The starting design is a 66-residue minibinder that lays two helices against the ribosome maturation factor RimM from Actinomycetota. Its structures and all the outcomes below are predictions, with no measured affinities behind them.

Target: MSRPIGKSPYVATGRIIKPYSVLGWVKIQSLSTNPLRFDAGNSFILEGNERGDRLLLEETKGHGGGLIGKFRGIDDRDSAAKLSGKLLLVRPEELGESPEDAFWEHQLLGLTVETTEGRRLGEVTEVIETGANDVLLVSGEAEYLIPMIEDAIQRVDLEAEVLVIRPLPGLLEE

Starting binder: QFIYADEEEDEEEFRRKLRYLMELYNEMRREYREGGMSEEEFEEFLAFFFKQMRRLLREYRRRRRQ

The two are predicted to dock like this:
């Protein structure tokens, strides 16, 4: 293990899903509640780039609850395909005043979810971006929507791979 | 048949409703913290809030099976 236990020095703000056109555009899933994060002119460190080289976003357009983007130097489908699945990272100081940007979707996916009373609900299978607080889809014997709100989230323990929630009235189909 | 907007509009509607619920939660939480709402009233709101979230989940599941 070559990284500190706990948070990485980088924060994921998005993920490249797939190529969108033969001209190098890609579909981007936002992991950020900052509406300016994916404005043209922003740059990111691509997951796996050990040198920390930045990828400049030249244009973006909205597309069905997500967006498509054109990065400098990514000008054909083959180059765009090499980005598929990779996270778009920033340093913590680039987050501004949006604390929700501090949560990494890939760290939340797969966490075991349990209540403060020890009841296991399942695992996080989806992080749903809403434009406000993110909402987690938790899947086990049943499915739950767990909003990332102070009243519901007791703690996130990335080392134990556990998300602990408070069993608020009505949250668990009661 | 060649209209992708309907499916994407359905997903956007789900996210918009969820966003509205989250914004409503933040507003009610603030009123509770500022003393404009009793603990009992806030608990009743939370029950309503989570009930609406469960309804949205069921609607979202139904549309994905189409």

On helix 1, the binder's F14, L18 and M22 cover a patch formed by the target's I128, T130, V135 and P147, while Y25 and R29 reach the target's D151. On helix 2, F50, M53 and L57 lie along the target's L145, P147 and the loop around L171, and R61 forms a salt bridge with the target's E143. From here on, residues numbered above 66 belong to the target, and the rest to the binder unless stated otherwise. Each mutant is built on, and compared with, the best design so far, called the working design.

Consider E12→D with Y25→K, which is predicted to leave binding about the same. Position 12 has no steady contact either way. The tyrosine rests on I149 and hydrogen-bonds to D151, whereas the lysine bonds to N133, and the hydrogen bonds of R15 and N26 disappear. The starting design remains the working design.

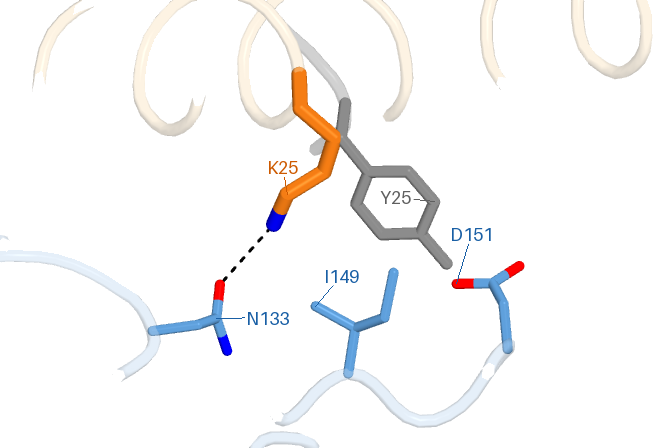
Y25→K near the target's N133, I149 and D151, with the old side chain gray, the new one orange and target residues blue. Each close-up shows one of several predicted models, with close polar atoms joined by dashes; some don't hold up in repeat predictions, and the text doesn't count them.

With E8→K and L18→R, the binder is predicted to underperform the working design. It has no reliable pose, so its contacts cannot be read. E8 has no steady partner to lose, but L18 nestles among I128, T130 and V135. A charge in that largely nonpolar patch is the likelier culprit, though the pair is not separated.

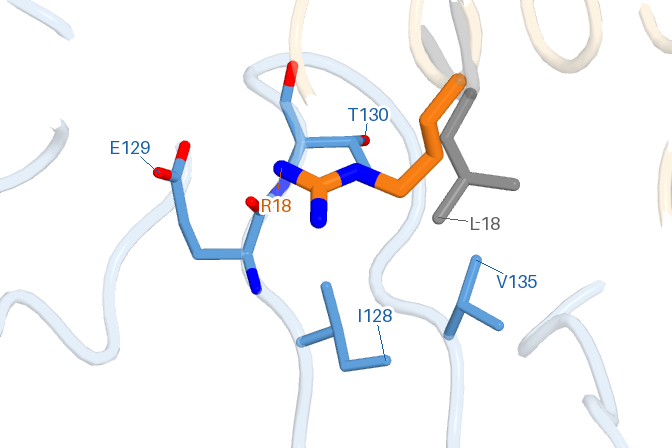
L18→R, with the mutant overlaid on the earlier pose, beside the target's I128, E129, T130 and V135.

Carrying E12→A, L18→K, R33→K and F49→I, the binder is greatly impaired in predicted binding. Again it cannot be placed with confidence. E12 and R33 have no steady contacts, while F49 leans on P147. Burying a charge at 18 is plausibly costly, but the smaller side chain at 49 may contribute.

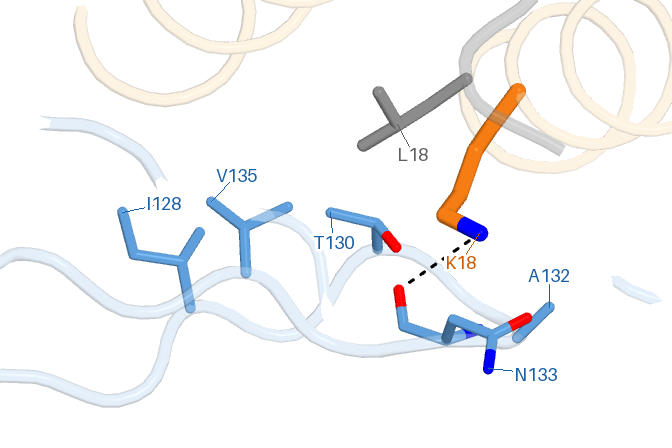
L18→K beside the target's I128, T130, A132, N133 and V135.

Benchmarked against the working design, the R54→Y mutant ranks about equally for predicted binding. Arginine hydrogen-bonds to the backbone of G170 and lies against E173, which tyrosine only grazes. The arginine's contacts therefore seem dispensable.

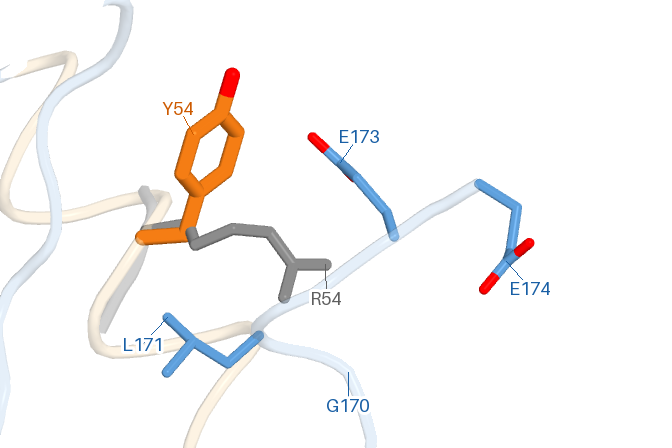
R54→Y beside the target's G170, L171, E173 and E174.

The combination L18→E, M22→I, R33→Y and R61→Y is predicted to reduce affinity. The pose shifts: E18 hydrogen-bonds to T130 and leaves I128 and V135, while I22 gives up V135 and P147 and sits by A132 and N133. Y61 exchanges the E143 salt bridge for contacts with E126 and I128, and Y33 brushes D151. Charges of both signs at 18 now accompany losses, suggesting a need for a nonpolar side chain, although none is tested alone.

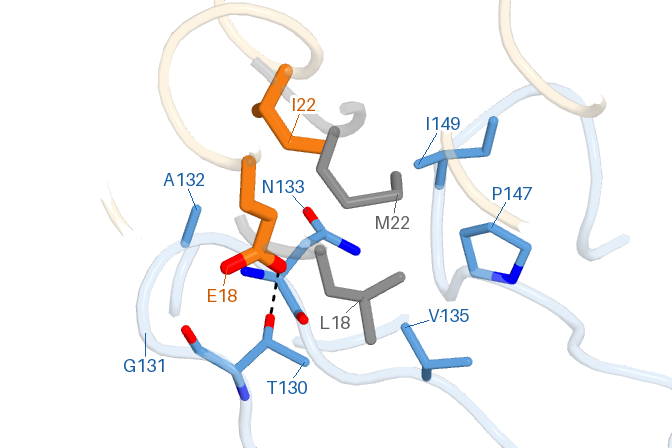
M22→I and L18→E among the target's T130, A132, N133, V135, P147 and I149.

For Y25→K alone, the predicted effect on binding is neutral. Lysine again trades I149 and D151 for a hydrogen bond to N133, while N26 loses its own bond to that residue and A47 comes to touch P169. This position apparently tolerates losing its ring.

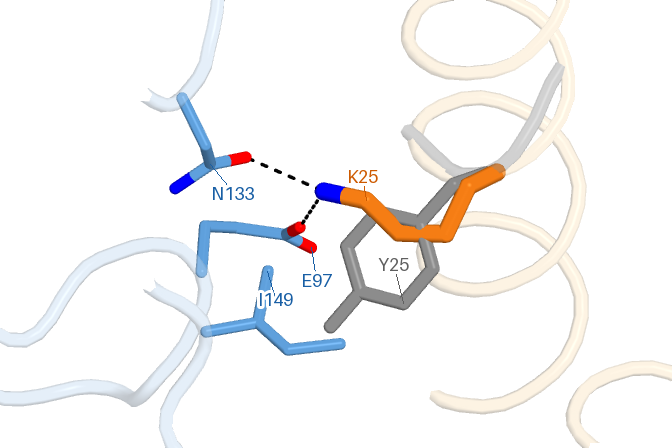
Y25→K near the target's E97, N133 and I149, with the old binder overlaid on the new pose.

Consider R15→A, which tends to leave predicted binding alone. The arginine's hydrogen bond to the backbone of E129 gives way to a faint touch from alanine. Such a bond may be worth little because water can replace it.

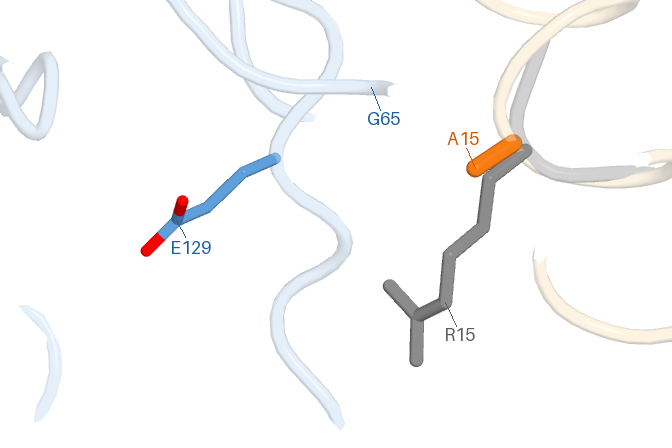
R15→A near the target's G65 and E129, with the old binder overlaid on the new pose.

With R15→K and R54→N, the binder outperforms the working design in the prediction. K15 drops the bond to E129 and settles against I128. N54 keeps the backbone hydrogen bond to G170 and adds one to the backbone of E173, while A47 meets P169 and R61 rests against E143. A short amide plausibly suits the loop's exposed backbone, but neither substitution can claim the gain alone. Both enter the working design.

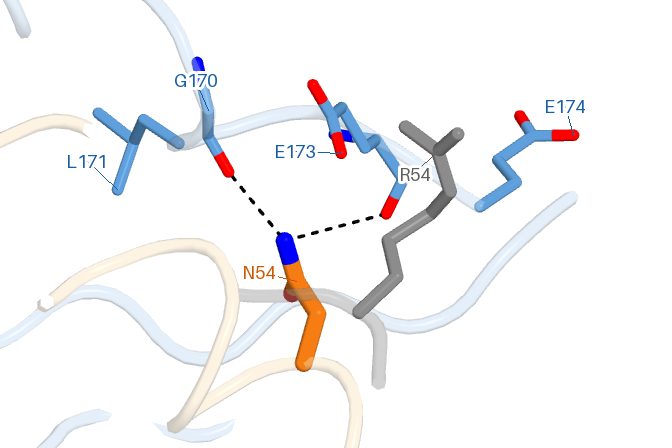
R54→N beside the target's G170, L171, E173 and E174.

Carrying E23→L, the binder is essentially unchanged in predicted binding. The glutamate has no steady partner, and the leucine only skims A132, apparently too peripheral to bury much surface. M22 loses touch with T130 and N54 loses its bond to E173. The substitution is not kept.

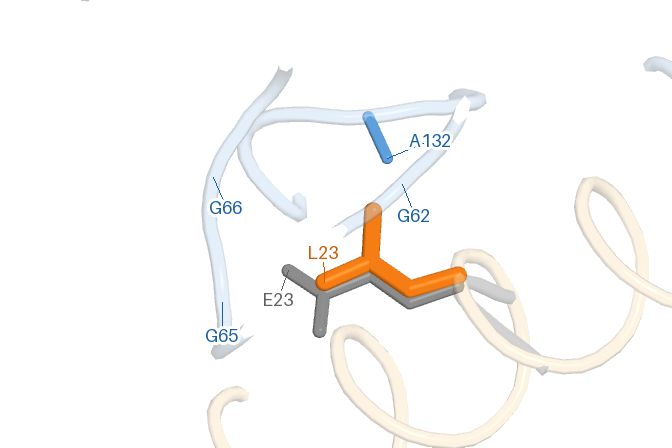
E23→L near the target's G62, G65, G66 and A132, with the old binder overlaid on the new pose.

Set against the working design, the mutant with E23→L, R29→Y, R33→F and F49→Y ranks lower for predicted binding. The pose moves, and R29's salt bridges to E150 and D151 are gone. The new rings at 29 and 33 find another surface, including the target's K27, Q29 and G64 to G66. Y49 hardly reaches P147, and L23 has no steady contact. Losing the charge pairing may unseat this end of the binder, but that is not isolated.

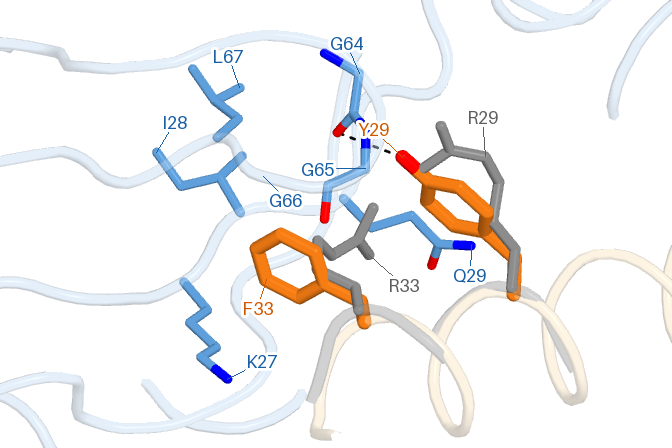
R29→Y and R33→F near the target's K27, Q29 and G64 to G66, with the old binder overlaid on the new pose.

The pair Y4→R and F42→Y is predicted to be affinity-neutral. Position 4 makes no lasting contact in either form. Y42 keeps the ring against D151 and adds a hydrogen bond through its hydroxyl, yet that brings no clear gain, and the pair is set aside.

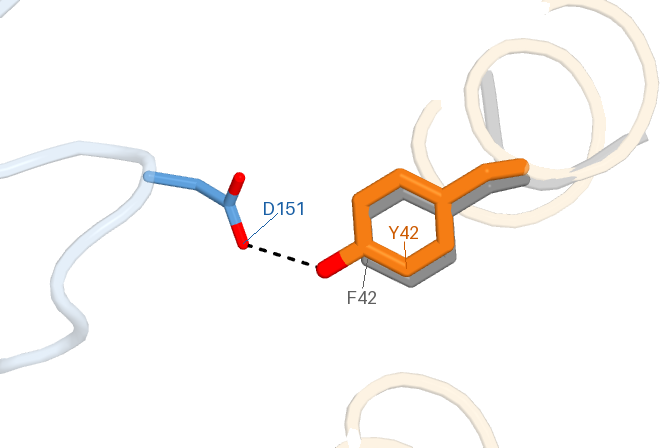
F42→Y beside the target's D151, with the old binder overlaid on the new pose.

For A47→E, the predicted effect on binding is favorable. Both side chains touch P169, but glutamate also brings a negative charge near E173, which would ordinarily be a penalty. The contacts do not explain the gain. E47 joins the working design.

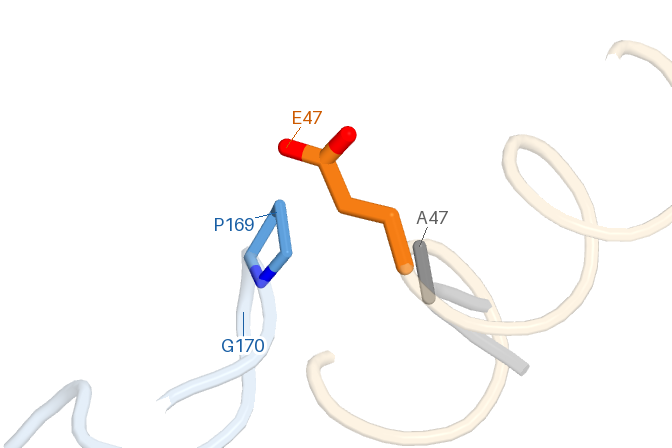
A47→E beside the target's P169 and G170.

Consider E47→K with R61→K, which tends to worsen predicted binding. K47 still touches P169 and removes the like-charge pairing, while K61 keeps the salt bridge to E143 but no longer lies against it. Nearby, K51 loses G170 and E173, and N54 loses a backbone bond to L171. A looser hold on the loop may be responsible, and either substitution could contribute.

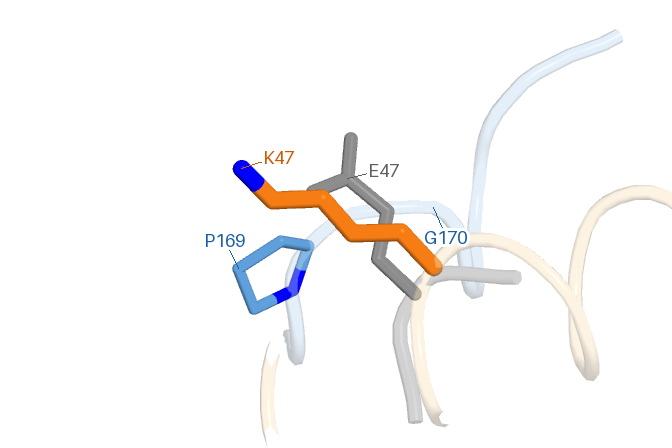
E47→K beside the target's P169 and G170.

With K51→L, the binder is expected to perform like the working design. Leucine lies against G170 and E173 just as lysine does, suggesting that the lysine contributes mainly through its hydrocarbon stem. K51 stays.

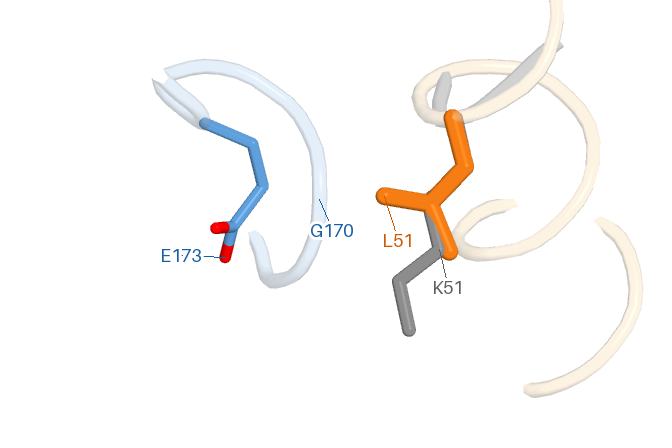
K51→L beside the target's G170 and E173.

Carrying M22→W, N26→Q, F42→H and R58→N, the binder is impaired in predicted binding. W22 hydrogen-bonds to T130 and reaches A132 and I149, but abandons V135 and P147. Q26 loses the bond to N133, H42 bonds to D151, and position 58 stays marginal. F14 and K15 also lose contact with L145 and I128, respectively. Like isoleucine earlier, tryptophan may fit less well than flexible methionine, though both come with other changes.

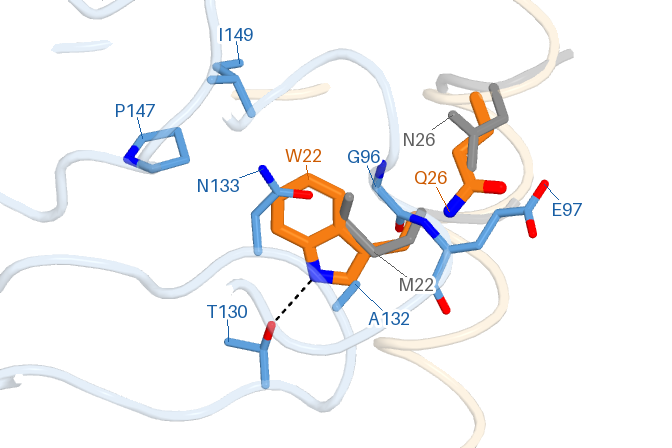
M22→W and N26→Q near the target's T130, A132, N133, P147 and I149, with the old binder overlaid on the new pose.

Compared with the working design, the mutant with Y25→M and F42→N ranks about level for predicted binding. M25 keeps I149 but releases D151, and N42 makes only a glancing contact with that aspartate. R29 gains I149 as F49 loses P147. Neither ring seems essential, and the working design is unchanged.

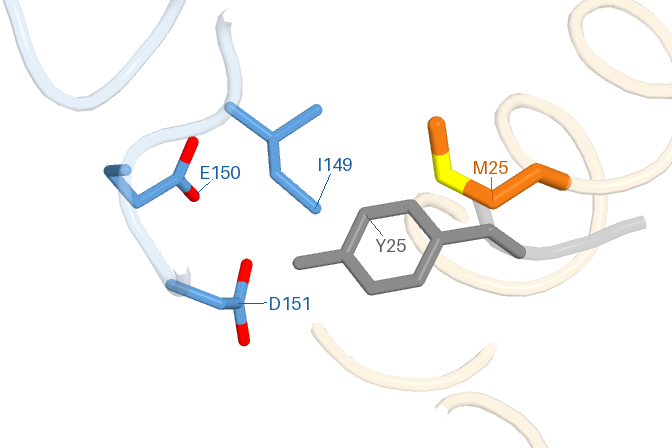
Y25→M beside the target's I149, E150 and D151.

The substitution F50→N is predicted to be affinity-reducing. Phenylalanine spans P147, I149, L168, G170 and L171. Asparagine retains G170 and L171 and hydrogen-bonds to the backbone of P169, but E47 and K51 lose their hold on the loop. The new bond, and a new contact from F49 to I149, apparently cannot replace a large ring in a hydrophobic hollow.

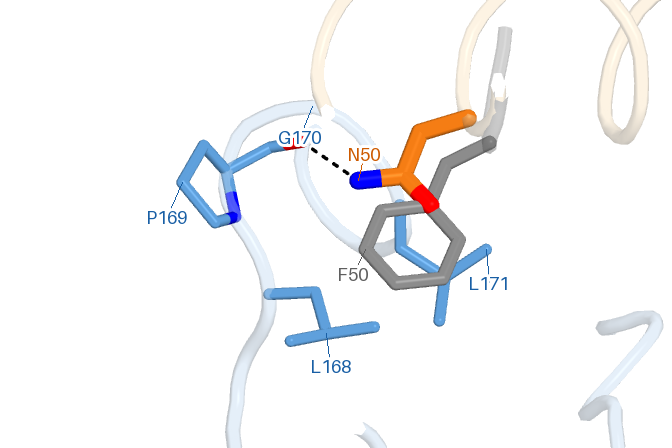
F50→N beside the target's L168, P169, G170 and L171, with the old binder overlaid on the new pose.

For E47→D, the predicted effect on binding is unfavorable. Aspartate keeps the P169 contact and the charge near E173, and even adds a backbone hydrogen bond to G170, so the contacts offer no clear reason. Negative charge alone evidently does not account for glutamate's advantage.

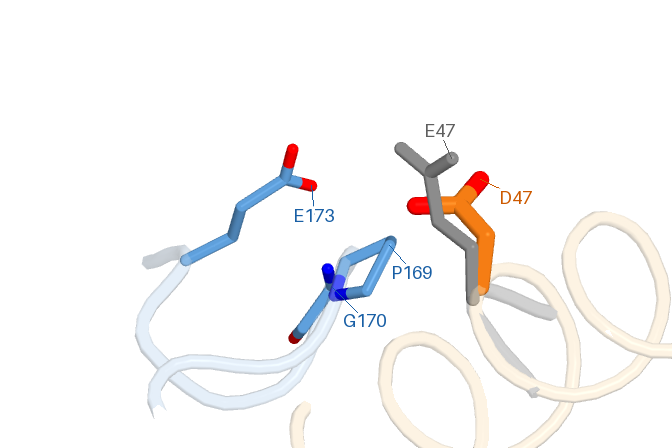
E47→D beside the target's P169, G170 and E173.

Consider E11→H, R33→K, F42→Y and K51→R, which together are predicted to improve binding. H11 replaces a like-charge approach to E126 with a hydrogen bond, and R51 turns simple contact with G170 and E173 into a salt bridge with E173. Y42 bonds to D151, while K33 gives up the arginine's salt bridge to E150. Since F42→Y brought no gain in its earlier pairing, positions 11 and 51 are plausible sources, but neither is isolated. All four are kept.

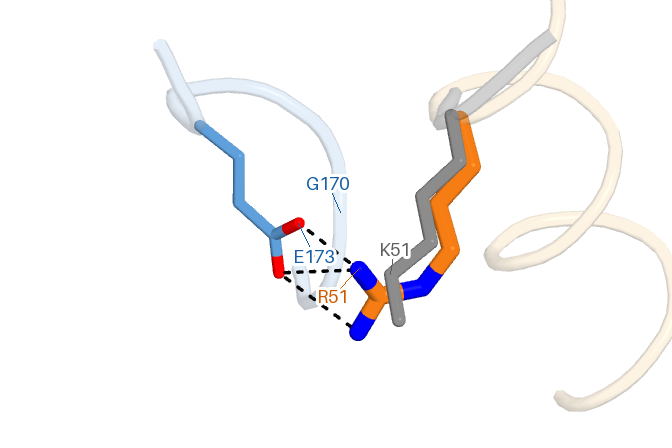
K51→R beside the target's G170 and E173.

This mutant is the best design overall, with a confidently modelled interface and far better predicted binding than the start. It carries E11→H, R15→K, R33→K, F42→Y, A47→E, K51→R and R54→N.

Final binder: QFIYADEEEDHEEFKRKLRYLMELYNEMRREYKEGGMSEEEYEEFLEFFFRQMNRLLREYRRRRRQ

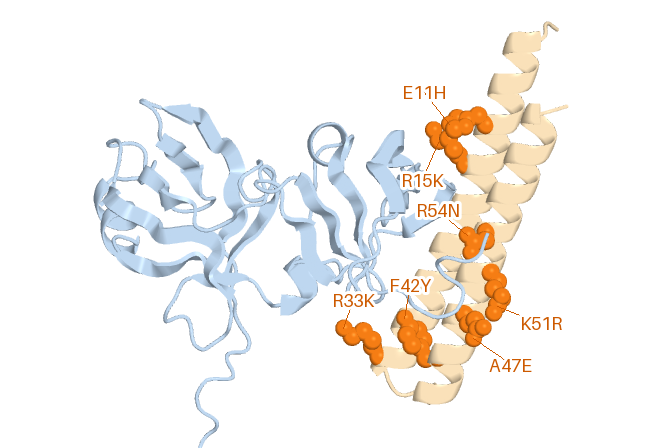
The final complex, with the target pale blue, the binder pale orange and side chains that differ from the start as orange spheres.

For this target, the predictions favor a hydrophobic center with polar partners around it. F50 has the most direct support, as a large nonpolar ring against P147, I149, L168 and L171. L18 and M22 appear best left nonpolar over I128, V135 and P147, on evidence from combined substitutions. F14, M53 and L57 complete that surface, though they are never varied.

Around the center, the favored design meets the target's acidic residues with H11 at E126, R29 at E150 and D151, R51 at E173 and R61 at E143, and offers a short amide, N54, to the backbone of G170, L171 and E173. Position 47 prefers glutamate to alanine or aspartate, for reasons the contacts leave open. Positions 15, 23, 25 and 42 are comparatively tolerant.

The predictions argue against a charge at 18, a small polar residue at 50 and, more tentatively, branched or bulky replacements at 22 and aromatic ones at 29 and 33. They also caution against judging a substitution by its new hydrogen bond, since N50 and D47 each gain one and still lower predicted binding.